Substitutions in an antibody Fv directed at ComFB

The target was the late competence development protein ComFB, from the Terrabacteria group.

Target sequence: MVKNYMEEVVNQEIMKILKNYPQQCQCVRCINDMKAITLNDLPPKYIATDQGEVYTKVSELSIQFATDVTRALIDAINRVGEYPRHRK

Starting Fv: VH: QVQLVQSGAEVKKPGASVKVSCKASGYNFPRYFINWVRQAPGQGLEWMGWIIPSVGFADYAQKVQGRVTMTADTSTSTAYMDLRSLRSDDTAVYYCARYGVIGGRVAIDVWGQGTTVTVSS VL: DIVMTQTPLSLSVTPGQPASISCKSSQSLVRRDGRTKLYWYLQKPGQPPQLLIYEVSNRYSGVPDRFSGSGSGTDFTLKISRVEAEDVGIYYCMQDFTFQDTFGQGTKVEIK

Co-folded model of the target and the binder:
Amino acid sequence: MVKNYMEEVVNQEIMKILKNYPQQCQCVRCINDMKAITLNDLPPKYIATDQGEVYTKVSELSIQFATDVTRALIDAINRVGEYPRHRK
Amino acid sequence: QVQLVQSGAEVKKPGASVKVSCKASGYNFPRYFINWVRQAPGQGLEWMGWIIPSVGFADYAQKVQGRVTMTADTSTSTAYMDLRSLRSDDTAVYYCARYGVIGGRVAIDVWGQGTTVTVSS
Amino acid sequence: DIVMTQTPLSLSVTPGQPASISCKSSQSLVRRDGRTKLYWYLQKPGQPPQLLIYEVSNRYSGVPDRFSGSGSGTDFTLKISRVEAEDVGIYYCMQDFTFQDTFGQGTKVEIK
Repeated sequence: MVKNYMEEVVNQEIMKILKNYPQQCQCVRCINDMKAITLNDLPPKYIATDQGEVYTKVSELSIQFATDVTRALIDAINRVGEYPRHRK
Repeated sequence: QVQLVQSGAEVKKPGASVKVSCKASGYNFPRYFINWVRQAPGQGLEWMGWIIPSVGFADYAQKVQGRVTMTADTSTSTAYMDLRSLRSDDTAVYYCARYGVIGGRVAIDVWGQGTTVTVSS
Repeated sequence: DIVMTQTPLSLSVTPGQPASISCKSSQSLVRRDGRTKLYWYLQKPGQPPQLLIYEVSNRYSGVPDRFSGSGSGTDFTLKISRVEAEDVGIYYCMQDFTFQDTFGQGTKVEIK
């Protein structure tokens, strides 16, 4: 099947970065908003995968790519933190 | 109010280094990242890089890659830009600037006053 | 790197008359969600730059409504409906689409 590898990258990285933002709302809605904003700010990276085969190449990320993912995540965290879409 | 206050003017010889400071106040410094932008005499604005103080990640413009280091000290709310192996064409005013959130969007919204660095033999 | 090209590089304007500045990017600045990462800054004489317009057409707080931004894709325009003495300075467009920010060359606006 074909999937956007960036979803897996963002899922792995967002929780690491949010450790630096303990007062940020981390409900399911806010997390999903941050992920969506981040994915829309990054070029997709489509890969073909088979069940039982591992095509994931997280270790092949360049330093520039890792920096761009972090930048997009911080932008998303700050946007959602300033303008959350829920009342609570 | 949000302020960025930079260190004073510097005069340097070619081959030396300069370290410009940018002290932030009026906001949660670790949360928002800092850009560095320079302007040579009579020239336009040139982006040099940014740093995210909360995580310590930085990215640099290709033209200065390898000669610049951007750091942040969250305990003093101060960002630093260290430019090494100075050349005469590094003569410029150096600005720090914050990316903030405005109307749910990210933009450079606050600039420091600028630091003049002069490189001459 | 995205190249930002401004025209004209210099304007001399009679007070009260309109001014128009063009900015062209070497590639589209449109995100997948439709947001366009194009900004306008003014650098008044002896001052640091200040934000005028964010994301094409949104005026920053305190910016007079005689300033307006428009455009799409790669072609953008800043208009000043009636130039005043306080509008003198150098205007820059900027993009942050690639996270490697770039500025246009600047457009110097002067009063005749």

The starting design sat mainly against the target's helices. Heavy-chain Phe33, Trp50, Ile52 and Phe57 covered target Thr67, Thr70, Arg71 and Ile74, with light-chain Phe99 alongside. The third heavy-chain loop lay against target Asp75, Asn78, Arg79, Glu82 and Tyr83, while the first light-chain loop reached target Asn40 and Asp41. Numbering is sequential along each chain.

All structures and outcomes here were computed, and none was tested experimentally. Each round modified the best design so far, called the baseline.

Round 1. Heavy-chain Phe33Leu + Asp59Tyr with light-chain Phe99Lys sharply lowered predicted affinity. Both phenylalanines had rested against target Arg71, and heavy-chain Asp59 had hydrogen-bonded to target Gln64. The variant could not be placed reliably, so its contacts were unknown. Removing two rings and bringing a positive charge toward an arginine may have been costly.

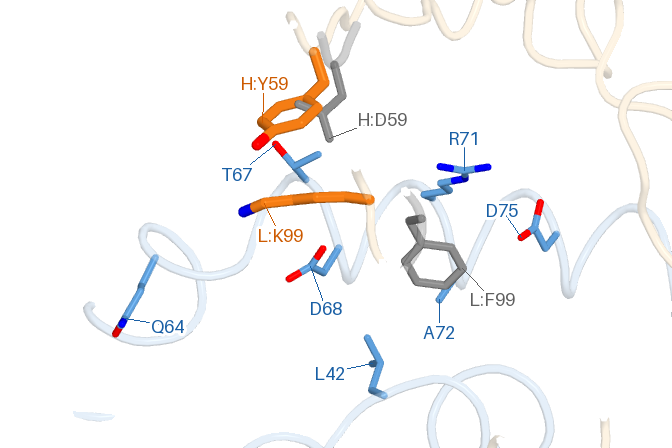
Light-chain Phe99Lys and heavy-chain Asp59Tyr near target Gln64, Asp68 and Arg71, with old side chains gray, new ones orange and target residues blue. Throughout, dashed lines are the polar contacts of just the one model drawn; the description keeps to bonds found in a majority of the models.

Round 2. With light-chain Arg32Ala + Gln100Arg, the modelled interaction benefited, and this variant became the baseline. Light-chain Arg32 had leaned on target Pro44, whereas the alanine settled against target Asn40. Light-chain position 100 only grazed target Gln64 before and after. A small side chain may have fitted better beside target Asn40, though neither substitution was tested alone.

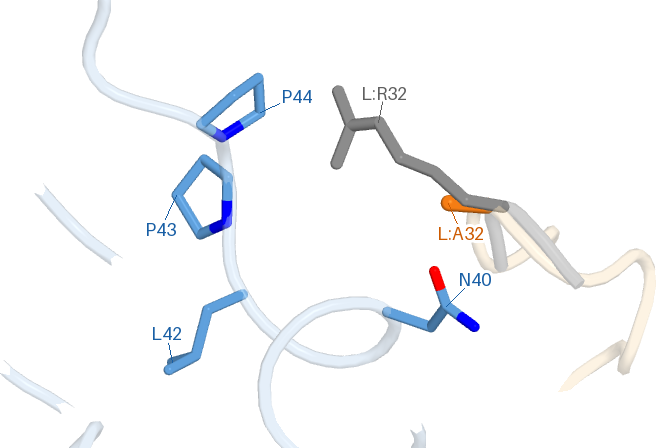
Light-chain Arg32Ala beside target Asn40 and Pro44.

Round 3. Once heavy-chain Arg31Ile + Ser54Phe was introduced, binding was expected to fall far below the baseline. The arginine had hydrogen-bonded to target Gln24 and the serine to target Tyr21, and both had packed against that tyrosine. No dependable pose emerged, but neither hydrophobic replacement could supply those side-chain hydrogen bonds, a plausible reason for the loss.

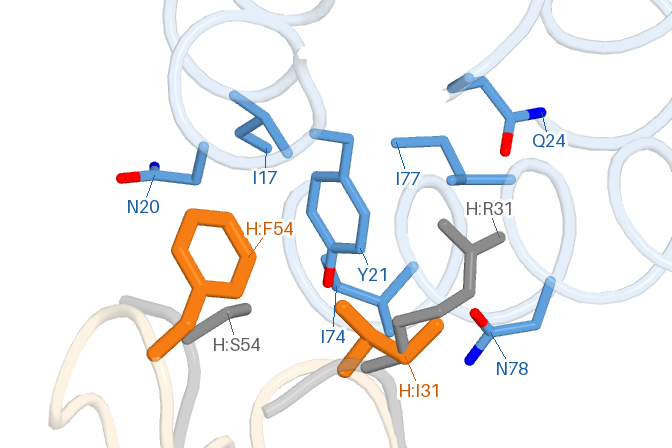
Heavy-chain Arg31Ile + Ser54Phe, overlaid on the baseline pose, near target Tyr21, Gln24 and Asn78.

Round 4. Judged against the baseline, heavy-chain Tyr32Asn + light-chain Ala32Tyr conferred greatly diminished predicted binding. The asparagine lost a hydrogen bond to target Glu82 and most of the packing against target Asn78. The new tyrosine lay against target Asp41, Leu42 and Pro43 instead of Asn40. Its bulk may have been unwelcome, but hydrogen bonds also formed elsewhere, and the contacts did not explain so large a drop.

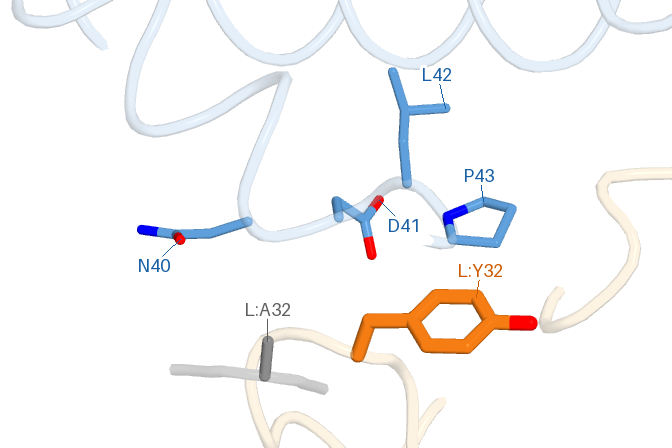
Light-chain Ala32Tyr with target Asn40, Asp41, Leu42 and Pro43.

Round 5. The heavy-chain Val101Trp + Gly104Glu variant seemed, as modelled, to bind much less strongly than the baseline. Tryptophan kept the valine's contacts with target Asn78, Arg79 and Tyr83 but lost Glu82. The glycine's backbone hydrogen bond to target Arg79 disappeared, and glutamate formed no salt bridge in return. This loop probably needed compact residues to lie close to the helix.

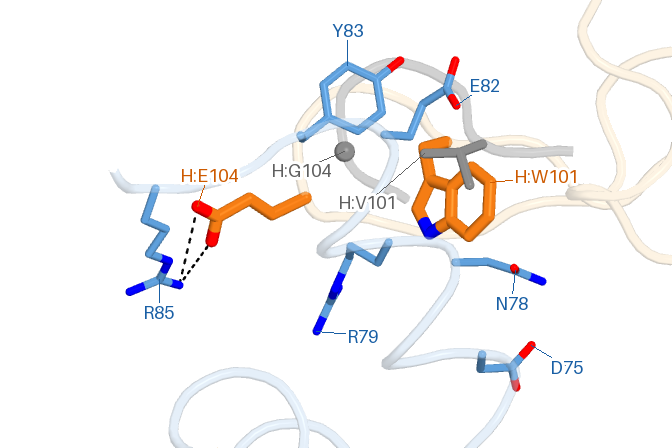
Heavy-chain Val101Trp + Gly104Glu near target Asn78, Arg79, Glu82 and Tyr83.

Round 6. Heavy-chain Tyr32His + light-chain Arg35Leu left predicted affinity about unchanged, and the baseline stood. Histidine lost the hydrogen bond to target Glu82 and only brushed Asn78. Leucine gave up a salt bridge to target Asp41 but also removed a positive charge from beside target Arg79. Relief of that repulsion may have offset the losses.

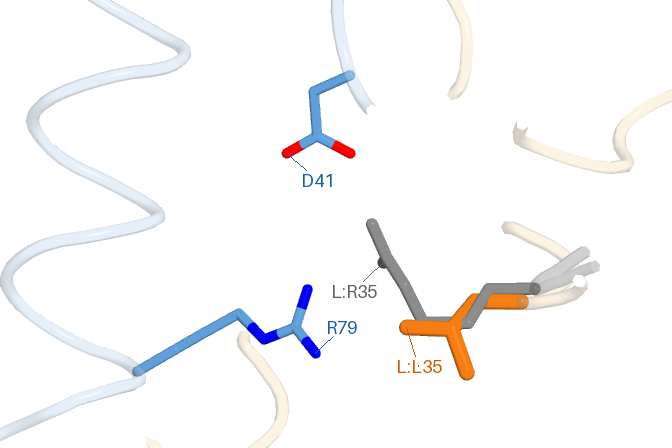
Light-chain Arg35Leu with target Asp41 and Arg79.

Round 7. With light-chain Ala32Phe + Asp33Glu, the computed interaction suffered. Phenylalanine still touched target Asn40, but glutamate lost the aspartate's hold on it. Target Asp41 lost its salt bridges to light-chain Arg31 and Arg35 and paired with light-chain Lys37 instead, suggesting that the larger side chains had disturbed the loop.

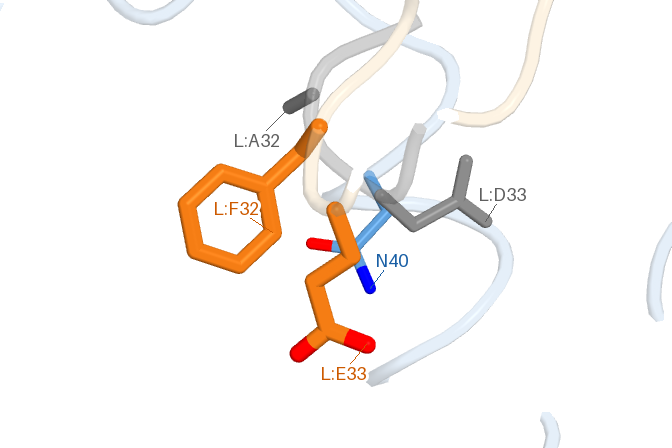
Light-chain Ala32Phe + Asp33Glu beside target Asn40.

Round 8. Once heavy-chain Phe33Asn + Val101Gln was in place, binding was expected to decrease steeply from the baseline. The phenylalanine had lain against target Arg71, and the valine among target Asn78, Arg79, Glu82 and Tyr83. The variant's placement was uncertain. Even charged side chains offer hydrocarbon surfaces for packing, and polar amides may have covered these poorly.

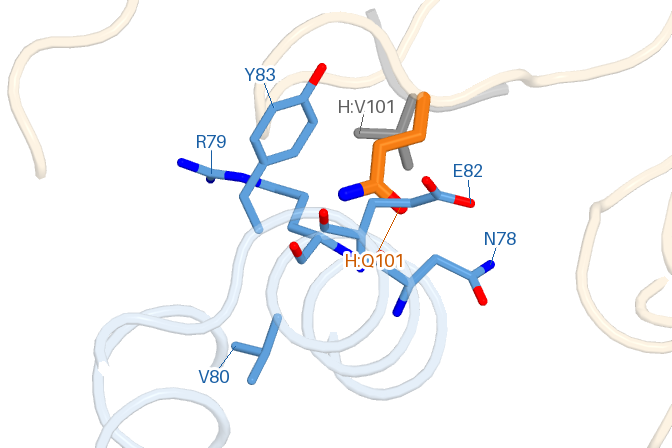
Heavy-chain Val101Gln, overlaid on the baseline pose, near target Asn78, Arg79, Glu82 and Tyr83.

Round 9. Compared with the baseline, heavy-chain Tyr32Leu + Gly103Trp gave weaker predicted binding. Leucine preserved packing against target Asn78 without the bond to Glu82. Tryptophan made a backbone hydrogen bond to target Tyr83, which glycine had only skimmed, while heavy-chain Val101 lost contact with target Arg79. These mixed changes pointed to no clear cause.

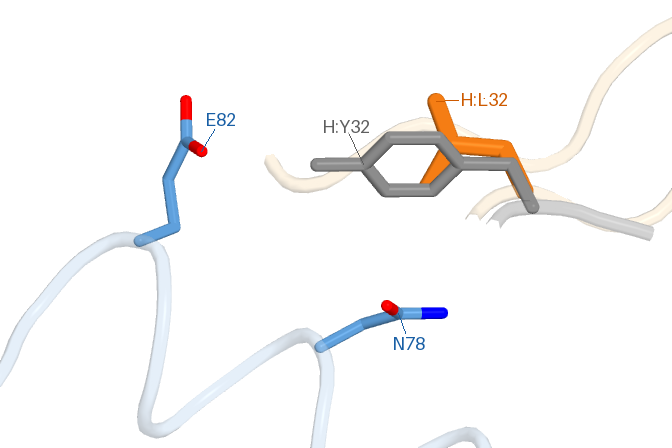
Heavy-chain Tyr32Leu with target Asn78 and Glu82.

Round 10. Heavy-chain Val55Tyr with light-chain Phe99Pro + Arg100Gly appeared, in the prediction, to bind far less strongly than the baseline. The valine and arginine had been marginal contacts, but the phenylalanine had covered target Asp68, Arg71 and Ala72. No trustworthy pose was obtained. Losing the ring could have mattered, as could reshaping the loop with adjacent proline and glycine.

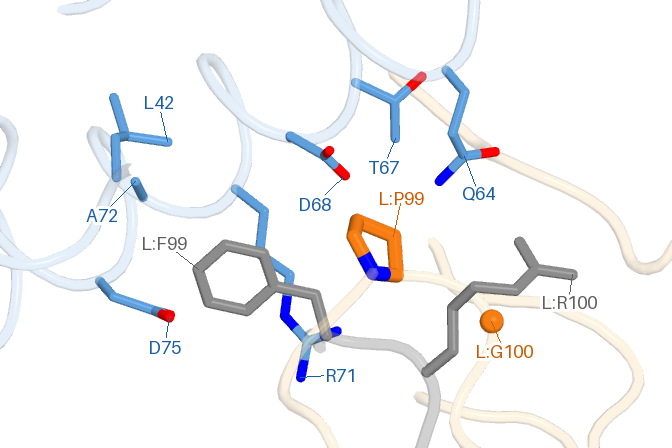
Light-chain Phe99Pro + Arg100Gly near target Gln64, Asp68, Arg71 and Ala72.

Round 11. Heavy-chain Phe57Asp with light-chain Arg35Trp + Phe99Ser greatly lowered predicted affinity. Aspartate surrendered most of the packing against target Thr67 and Thr70. Tryptophan lost the arginine's contacts with target Asp41 and Arg79 and found no stable partner. Serine hydrogen-bonded to target Asp68 and, through its backbone, Arg71, but no longer reached Ala72. Those bonds may have been a poor exchange for an aromatic ring.

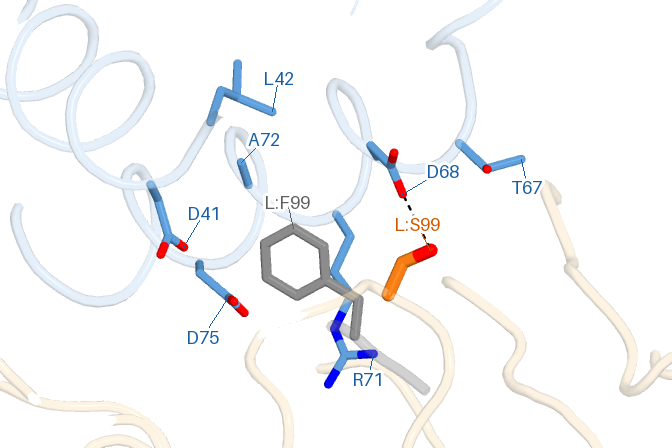
Light-chain Phe99Ser with target Asp68, Arg71 and Ala72.

Round 12. With heavy-chain Phe57Ala + light-chain Arg35Trp, the modelled interaction benefited, and both substitutions entered the baseline. Alanine only grazed target Thr70, and tryptophan again lacked a lasting contact. However, the repulsion between light-chain Arg35 and target Arg79 was gone, heavy-chain Phe33 gained packing against target Ile74, and the heavy-chain Arg31 backbone bonded to target Tyr21. Because round 11 shared the tryptophan, its loss more likely involved the other two substitutions.

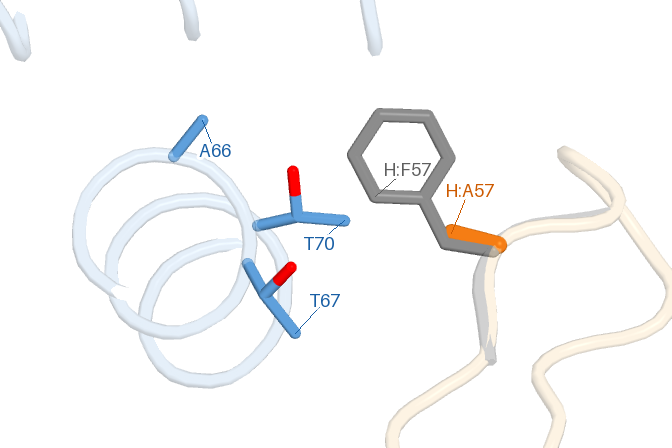
Heavy-chain Phe57Ala near target Ala66, Thr67 and Thr70.

Round 13. Once heavy-chain Arg31His + Arg105Trp was introduced, binding was expected to stay roughly level with the baseline, and the pair was not kept. Histidine retained the backbone hydrogen bonds to target Tyr21 and Asn78, while trading side-chain bonds to target Gln24 and Asn78 for one to the Asn20 backbone. Tryptophan removed a positive charge near target Arg79 without gaining a firm contact. Gains and losses may have balanced.

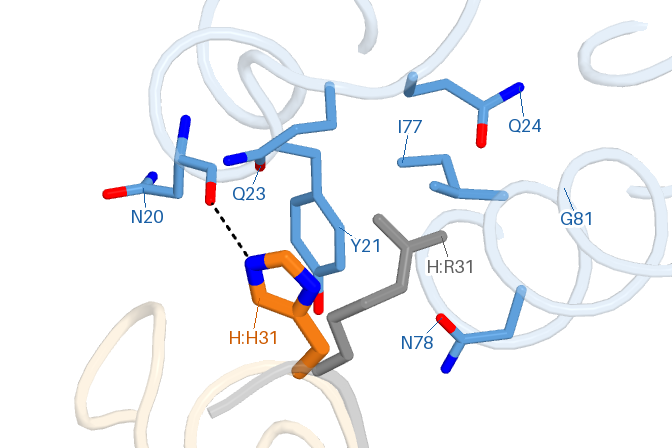
Heavy-chain Arg31His with target Asn20, Tyr21, Gln24 and Asn78.

Round 14. Judged against the baseline, heavy-chain Tyr32Gln + Tyr99Leu + Arg105Tyr conferred improved predicted binding and was carried forward. Glutamine lost the bond to target Glu82, and leucine touched target Arg71 more lightly than tyrosine had. Replacing the arginine removed a like charge near target Arg79, against which light-chain Trp35 now packed. Light-chain Lys37 and Phe99 also engaged target Asp41. Round 13 had similar charge relief and the same Asp41 gains without improving, so the cause remained uncertain.

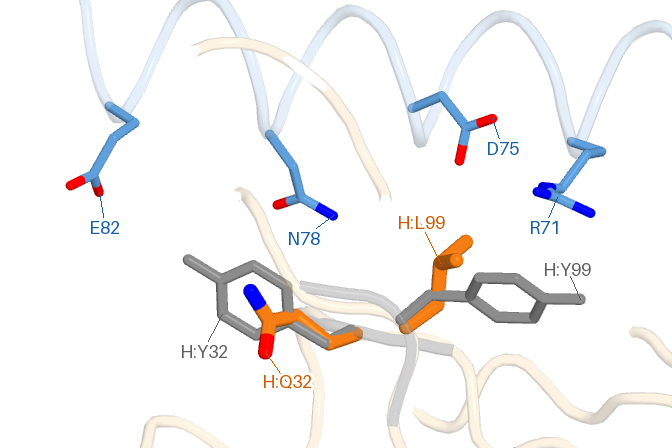
Heavy-chain Tyr32Gln + Tyr99Leu near target Arg71, Asp75, Asn78 and Glu82.

Round 15. The light-chain Trp35Asn + Arg100Pro variant seemed, as computed, to bind much less strongly than the baseline. The tryptophan had rested on target Arg79, and the arginine had come to pack against target Gln64. The variant had no reliable pose. Shorter side chains may have forfeited those contacts, and proline may have distorted the backbone beside light-chain Phe99.

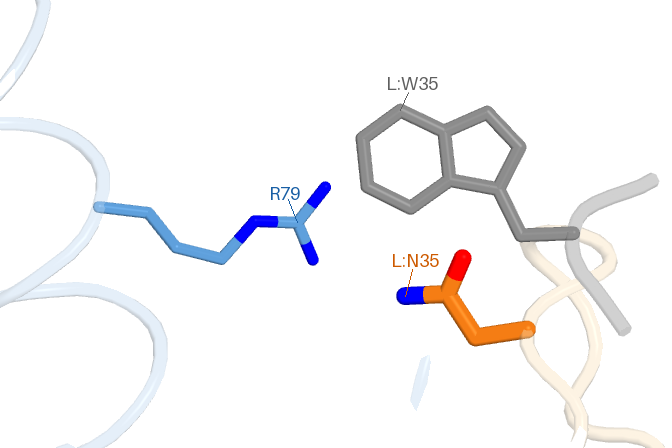
Light-chain Trp35Asn beside target Arg79.

The best design came from round 14 and was predicted to bind far better than the start. It carried heavy-chain Tyr32Gln + Phe57Ala + Tyr99Leu + Arg105Tyr and light-chain Arg32Ala + Arg35Trp + Gln100Arg.

Final Fv: VH: QVQLVQSGAEVKKPGASVKVSCKASGYNFPRQFINWVRQAPGQGLEWMGWIIPSVGAADYAQKVQGRVTMTADTSTSTAYMDLRSLRSDDTAVYYCARLGVIGGYVAIDVWGQGTTVTVSS VL: DIVMTQTPLSLSVTPGQPASISCKSSQSLVRADGWTKLYWYLQKPGQPPQLLIYEVSNRYSGVPDRFSGSGSGTDFTLKISRVEAEDVGIYYCMQDFTFRDTFGQGTKVEIK

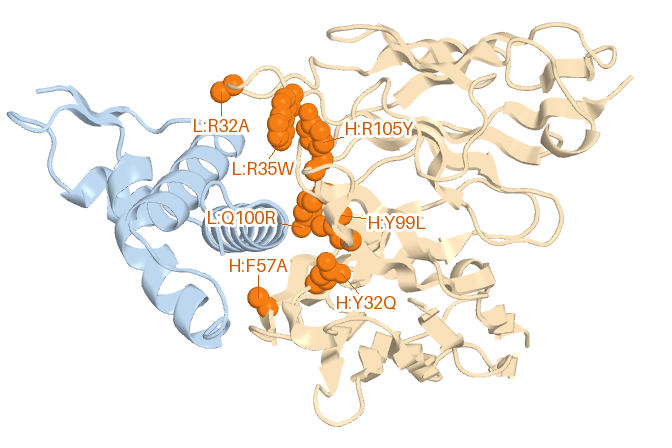
The whole final complex, with the target pale blue, the binder pale orange and side chains that differ from the start as orange spheres.

The predictions favored aromatic packing around target Arg71, supplied by heavy-chain Phe33 and Trp50 and light-chain Phe99, with a salt bridge from light-chain Asp96. They favored compact residues at heavy-chain 101 and 104, against target Asn78, Arg79 and Glu82, and hydrogen-bonding side chains at heavy-chain 31 and 54, near target Tyr21. Target Asp41 paired with positive light-chain Arg31 and Lys37, whereas the surroundings of target Arg79 appeared to suit uncharged residues at light-chain 35 and heavy-chain 105. Alanine served well at light-chain 32, and rings were dispensable at heavy-chain 32, 57 and 99.

Because substitutions always came in groups, these preferences remained inferences. On that basis, the predictions argued against removing the rings at heavy-chain 33 and light-chain 99, enlarging heavy-chain 101, 103 or 104, placing an aromatic residue at light-chain 32, or putting proline at light-chain 99 or 100.